# Designing a minibinder for a Halogranum glutathione S-transferase domain

The target is the N-terminal domain of glutathione S-transferase from Halogranum.

Target sequence: MSDDEPTITLYRLQACPYCERVVRKLQECDVDYRSRFVEPMHSDRNVVKRISGKRSVPAIEDHSTGVTMSESANIVDYLEKTYGGAA

Starting binder sequence: PSILEILESGDMNKLENFFAKLIIENKNDPELVEDYYEDIKEYYASLFTGYGSDKKREYYRKLFDEDPKEFDKLMDRYAEEFKEKVKKLQ

All structures here, and all verdicts on whether a change strengthens, weakens or maintains binding, come from computation rather than measurement.

## Design 1: p.Phe48Tyr

Phe48, in the binder's third helix, has no stable contact with the target. With tyrosine here, the design is predicted to bind worse than the starting binder, which remains the running best. Tyr48 makes no lasting contact either, so the interface offers no explanation.

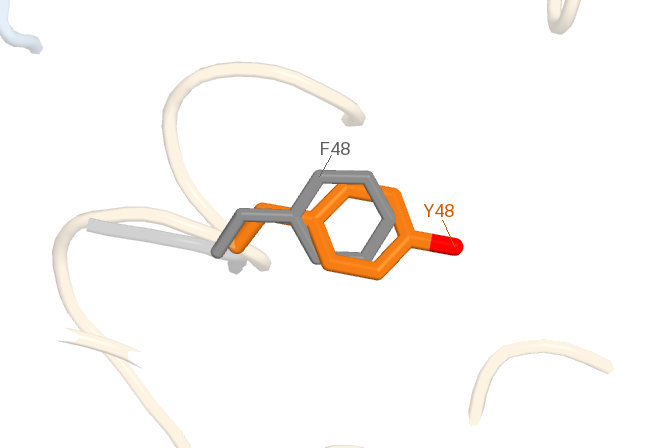
The p.Phe48Tyr site, with old side chain gray and new orange; target residues, blue in close-ups, are too distant to appear. Only one of the repeated predictions is pictured each time, with dashes for its possible hydrogen bonds; some don't hold up in repeat predictions, and the text doesn't count them.

## Design 2: p.Asp39Gln and p.Tyr43Trp

Both positions lie in binder helix 3. Asp39 touches target Met41 and His42, hydrogen-bonding to the histidine's side chain and backbone. Tyr43 rests against target Leu13 and Pro40 and hydrogen-bonds to the Pro40 backbone.

The pair is far less likely to bind, by the model. Both new residues keep their packing, but Gln39 loses the bond to the His42 side chain, and Trp43, lacking a hydroxyl, loses the bond to Pro40. Those losses may matter, though neither change can be blamed alone.

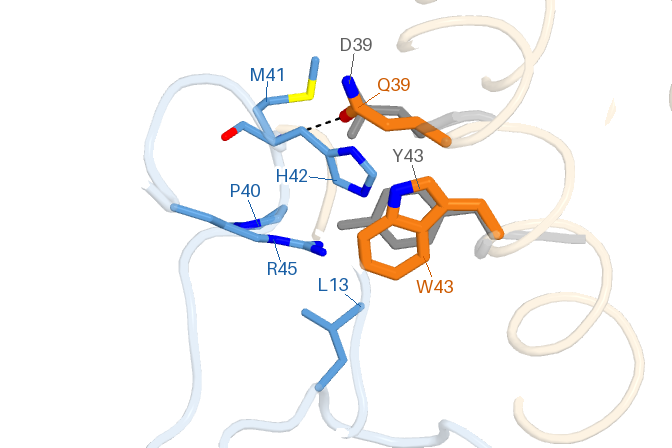
The p.Asp39Gln and p.Tyr43Trp changes beside target Leu13, Pro40, Met41, His42 and Arg45.

## Design 3: p.Tyr51Asn

From a binder loop, Tyr51 leans on target Ala15. Asparagine is predicted to bind much worse. It has no consistent target contact, and the salt bridge from binder Asp65 to target Arg24 also disappears. A short polar side chain probably cannot cover Ala15 as the ring does.

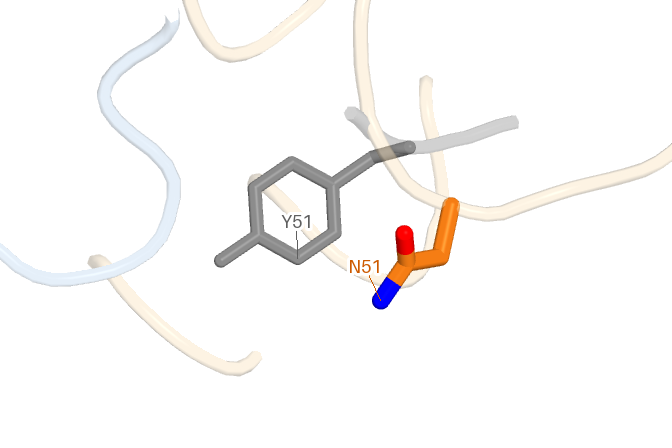
The p.Tyr51Asn site, with the old binder overlaid on the new pose and no target residue near enough to draw.

## Design 4: p.Phe64Arg

Phe64, in binder helix 4, sits against Pro17, Tyr18 and Arg21 on a target helix. By the model, the arginine design is far less likely to bind, and it cannot be placed reliably on the target. A plausible cause is trading a nonpolar ring for a positive charge near target Arg21 and Arg24.

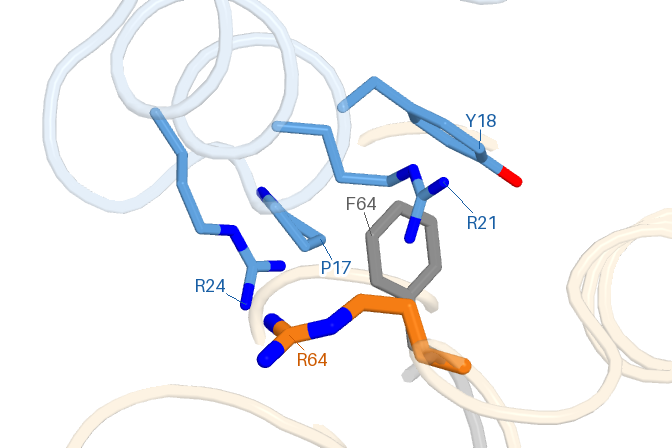
The p.Phe64Arg change with target Pro17, Tyr18, Arg21 and Arg24.

## Design 5: p.Glu38Ser

Glu38, in binder helix 3, lies against target His42. Serine gives a design predicted to bind much worse. That contact fades, as does the one between binder Asp39 and target Met41. Serine may be too short to support this part of the interface.

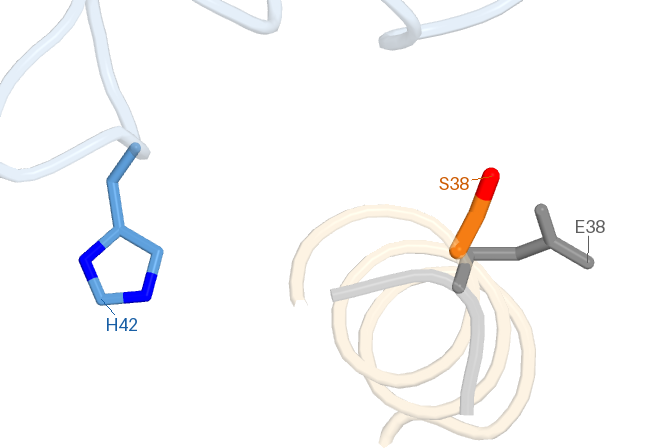
The p.Glu38Ser change near target His42.

## Design 6: p.Asp35Gly and p.Glu42Ala

In binder helix 3, Asp35 touches target His42. Glu42 contacts target Leu13 and His42, forms a salt bridge with Arg45 and hydrogen-bonds to the Val57 backbone.

Together, the changes leave the design far less likely to bind, by the model. Gly35 only grazes His42 and Ala42 holds no stable contact, although binder Asp39 takes over the bridge to Arg45. Losing the glutamate's network is a likely cost, but glycine may also loosen the helix.

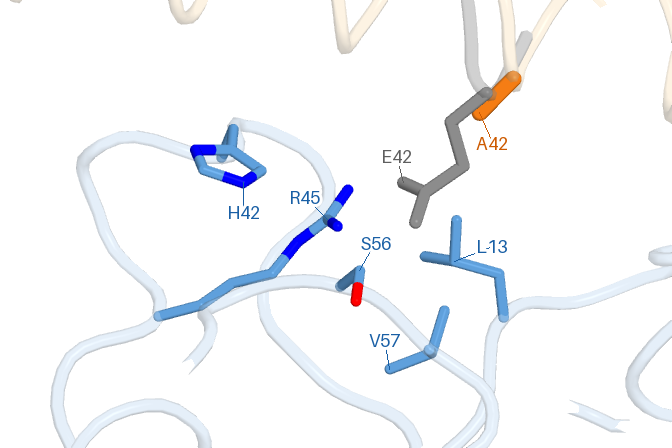
The p.Glu42Ala change with target Leu13, His42, Arg45, Ser56 and Val57.

## Design 7: p.Leu4Met and p.Asp35Tyr

Leu4, in binder helix 1, has no regular target contact, while Asp35 touches only target His42. This design is predicted to bind better and becomes the running best, carrying both changes forward.

Met4 makes no lasting contact, but Tyr35 spreads across target His42, Ser43 and Arg55 and hydrogen-bonds to Arg55. Binder Phe71 also gains contact with target Pro17. The ring's reach and its hydroxyl offer a plausible explanation, although neither change is tested alone.

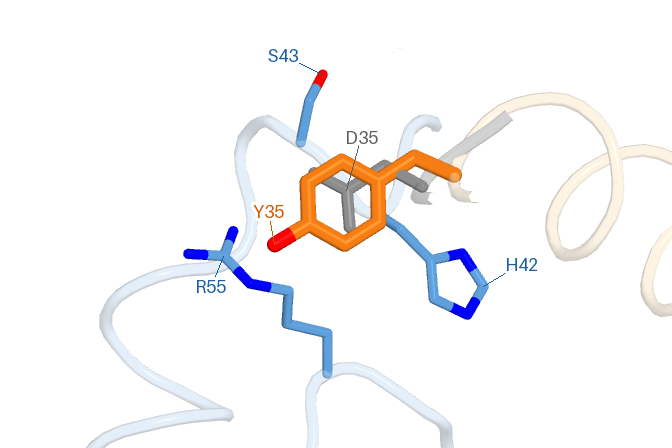
The p.Asp35Tyr change with target His42, Ser43 and Arg55.

## Design 8: p.Ala45Pro

In the running best, Ala45 of binder helix 3 touches target Pro17. With proline, the design is more likely to bind, by the model, and takes over as the running best.

Pro45 meets both Pro17 and Tyr18. Binder Glu42 gains a hydrogen bond to target His42 as Asp39 loses one, and the Asp65 bridge to target Arg24 goes. Proline often disrupts helices, but here its compact nonpolar ring seems to suit the two target rings.

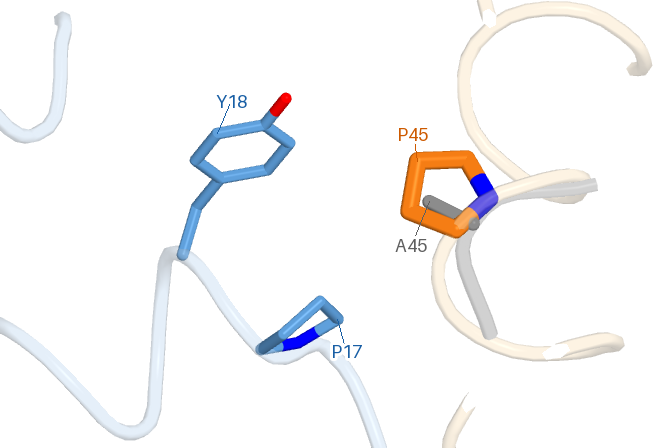
The p.Ala45Pro change beside target Pro17 and Tyr18.

## Design 9: p.Glu38Asn

Binder Glu38 still lies against target His42. The asparagine design is predicted to bind about as well as the running best and is not adopted. Asn38 preserves the contact that serine lost in an earlier background, suggesting that reach matters more here than negative charge.

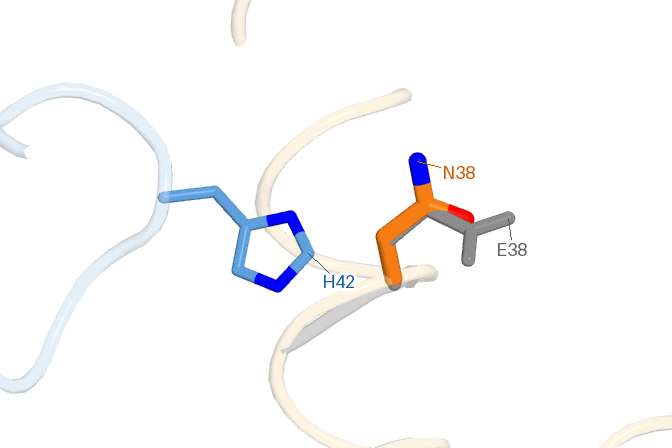
The p.Glu38Asn change near target His42.

## Design 10: p.Phe19Glu

Phe19, in binder helix 2, rests on target Met41. Glutamate makes the design much less likely to bind, by the model, and no dependable arrangement of the complex emerges. A charged group is probably a poor partner for methionine and may also disturb the binder's own packing.

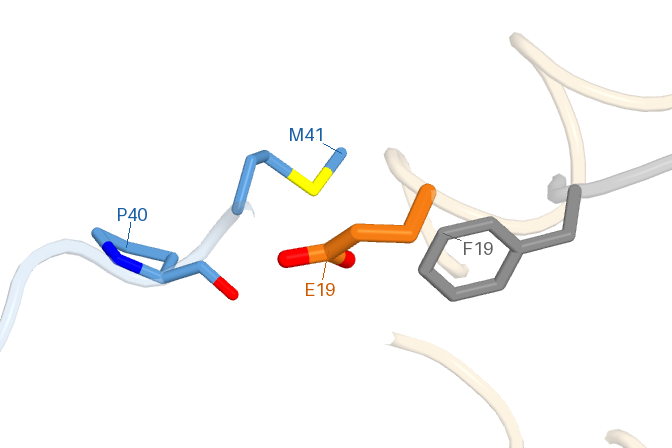
The p.Phe19Glu variant overlaid on the earlier design's pose, with target Pro40 and Met41.

## Design 11: p.Phe64Leu

Binder Phe64 covers target Pro17, Tyr18 and Arg21. The leucine design is predicted to bind worse. Leu64 retains Pro17 and Arg21, adding a hydrogen bond from its backbone to Arg21, but lets go of Tyr18. Taken with the larger penalty for arginine, this suggests that nonpolar character helps and a broad ring helps more.

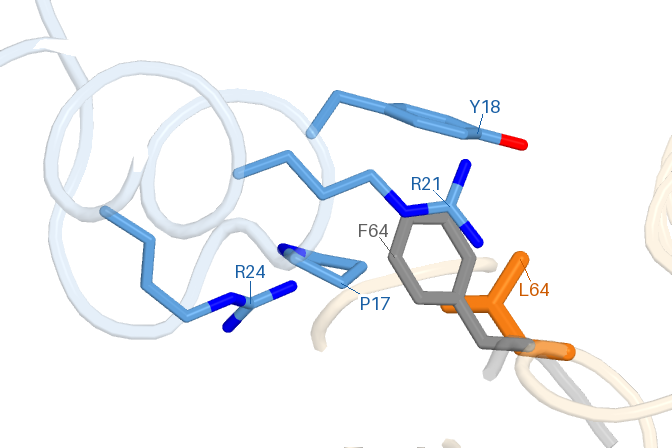
The p.Phe64Leu change with target Pro17, Tyr18, Arg21 and Arg24.

## Design 12: p.Glu42Ala

Binder Glu42 touches target Leu13 and His42, bridges to Arg45, and hydrogen-bonds to His42 and the Val57 backbone. With this change alone, the design is far less likely to bind, by the model.

Ala42 merely brushes Leu13 and Arg45. Binder Tyr35 also loses its hydrogen bond to target Arg55, which now pairs with Glu38. The long acidic side chain appears to anchor several target loop residues in a way a methyl group cannot.

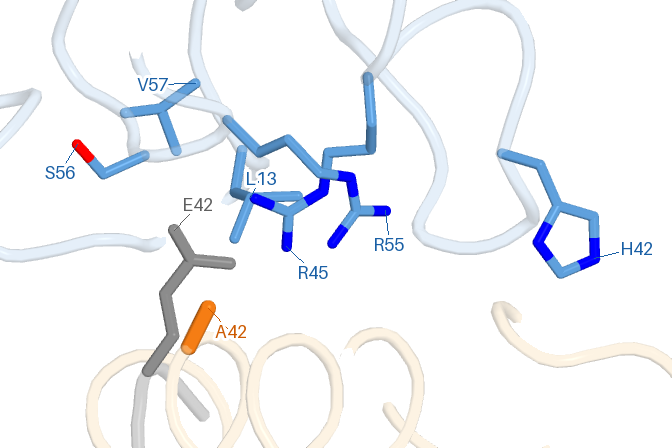
The p.Glu42Ala change with target Leu13, His42, Arg45, Arg55, Ser56 and Val57.

## Design 13: p.Ile3Met

Ile3, in binder helix 1, touches target Pro40. Predicted binding is essentially unchanged with methionine, so the running best stands. Met3 contacts target Met41 instead, apparently exchanging one nonpolar contact for a comparable one.

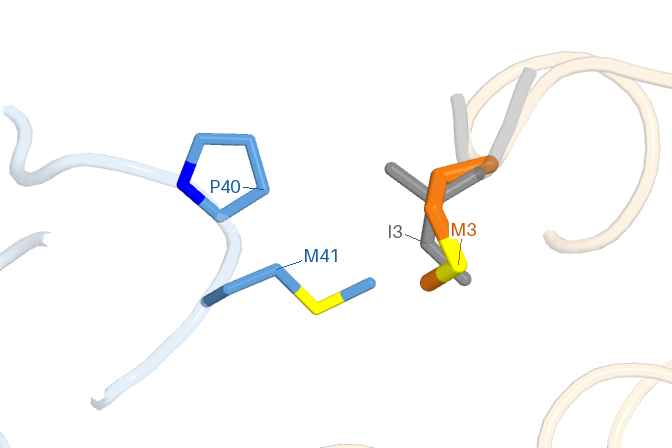
The p.Ile3Met change beside target Pro40 and Met41.

## Design 14: p.Ser46Ile

Ser46, in binder helix 3, touches target Ala15 and hydrogen-bonds to its backbone. The isoleucine design is predicted to bind better and is the new running best. Ile46 gives up the hydrogen bond but nestles against target Leu13, Ala15 and Cys16. Covering this nonpolar patch seems worth more than the polar link.

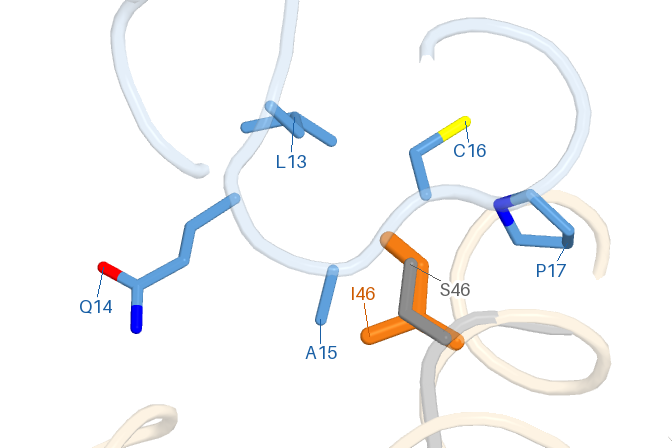
The p.Ser46Ile change with target Leu13, Gln14, Ala15, Cys16 and Pro17.

## Design 15: p.Tyr43Ile and p.Ile46Tyr

Binder Tyr43 contacts target Leu13 and Pro40 and bonds to the Pro40 backbone, while Ile46 covers Leu13, Ala15 and Cys16. Swapping them yields a design predicted to bind far worse, with no trustworthy placement on the target. Ile43 cannot supply the hydroxyl and Tyr46 may be too bulky, but their effects cannot be separated.

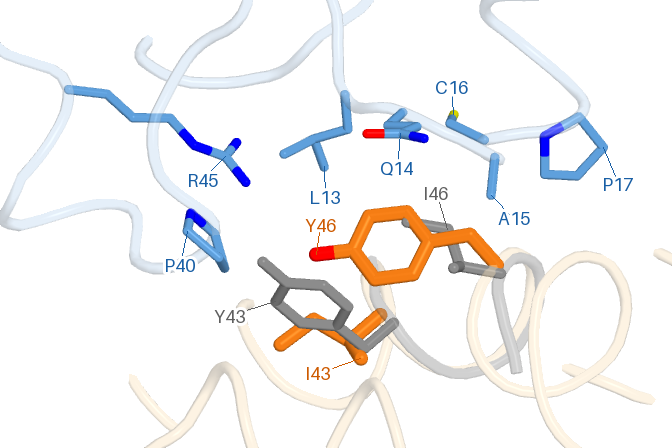
The p.Tyr43Ile and p.Ile46Tyr changes with target Leu13, Ala15, Cys16, Pro40 and their neighbors.

## Design 16: p.Pro45Phe

Binder Pro45 sits against target Pro17 and Tyr18. By the model, phenylalanine makes the design much less likely to bind. Phe45 touches the same pair, but binder Glu42 loses its bond to the target Val57 backbone, and Tyr43 parts from target Leu13. The larger ring may wedge helix 3 away from the target.

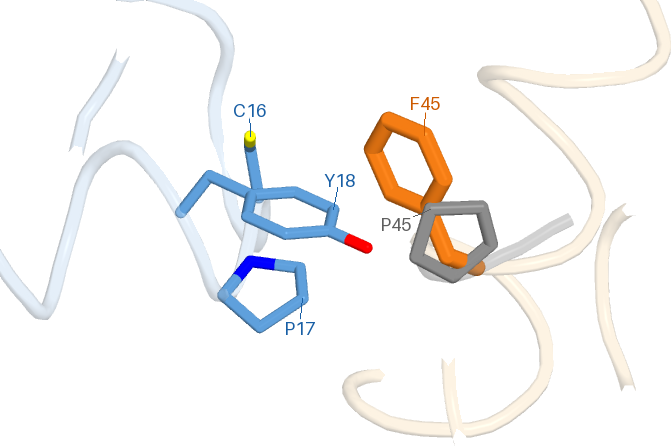
The p.Pro45Phe change with target Cys16, Pro17 and Tyr18.

## The overall best design

Design 14 is the overall best, combining p.Leu4Met, p.Asp35Tyr, p.Ala45Pro and p.Ser46Ile. It is predicted to bind far better than the starting binder, and its interface is modelled with confidence.

Final sequence: PSIMEILESGDMNKLENFFAKLIIENKNDPELVEYYYEDIKEYYPILFTGYGSDKKREYYRKLFDEDPKEFDKLMDRYAEEFKEKVKKLQ

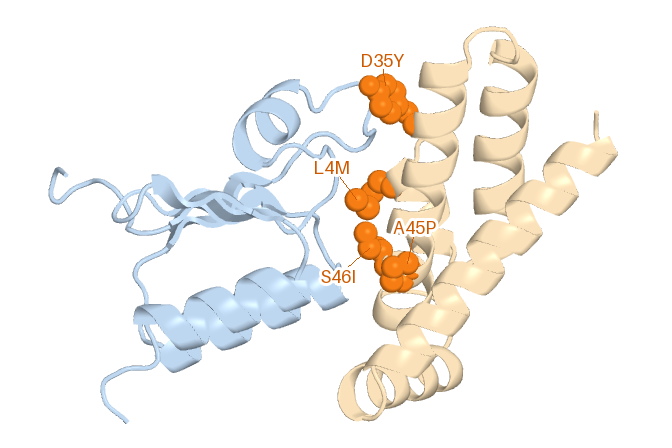
The final complex, with target pale blue, binder pale orange and side chains that differ from the start as orange spheres.

## What this target wants from a binder

The predictions favor an interface centered on binder helix 3. Position 42 wants glutamate, reaching target Arg45 and the Val57 backbone. Position 45 favors compact proline against target Pro17 and Tyr18, and position 46 favors isoleucine over Leu13, Ala15 and Cys16.

Along the target loop from Pro40 to Ser43, the favored design has binder Tyr35, Asp39 and Tyr43, which combine packing with hydrogen bonds, though these positions were only changed in pairs. Position 38 accepts glutamate or asparagine against target His42.

Around that helix, the predictions favor aromatic rings: binder Phe19 on target Met41, Tyr51 on Ala15, and Phe64 on Pro17, Tyr18 and Arg21. They argue against charge at positions 19 and 64, serine at 38, alanine at 42, a bulky ring at 45, tyrosine at 48 and asparagine at 51.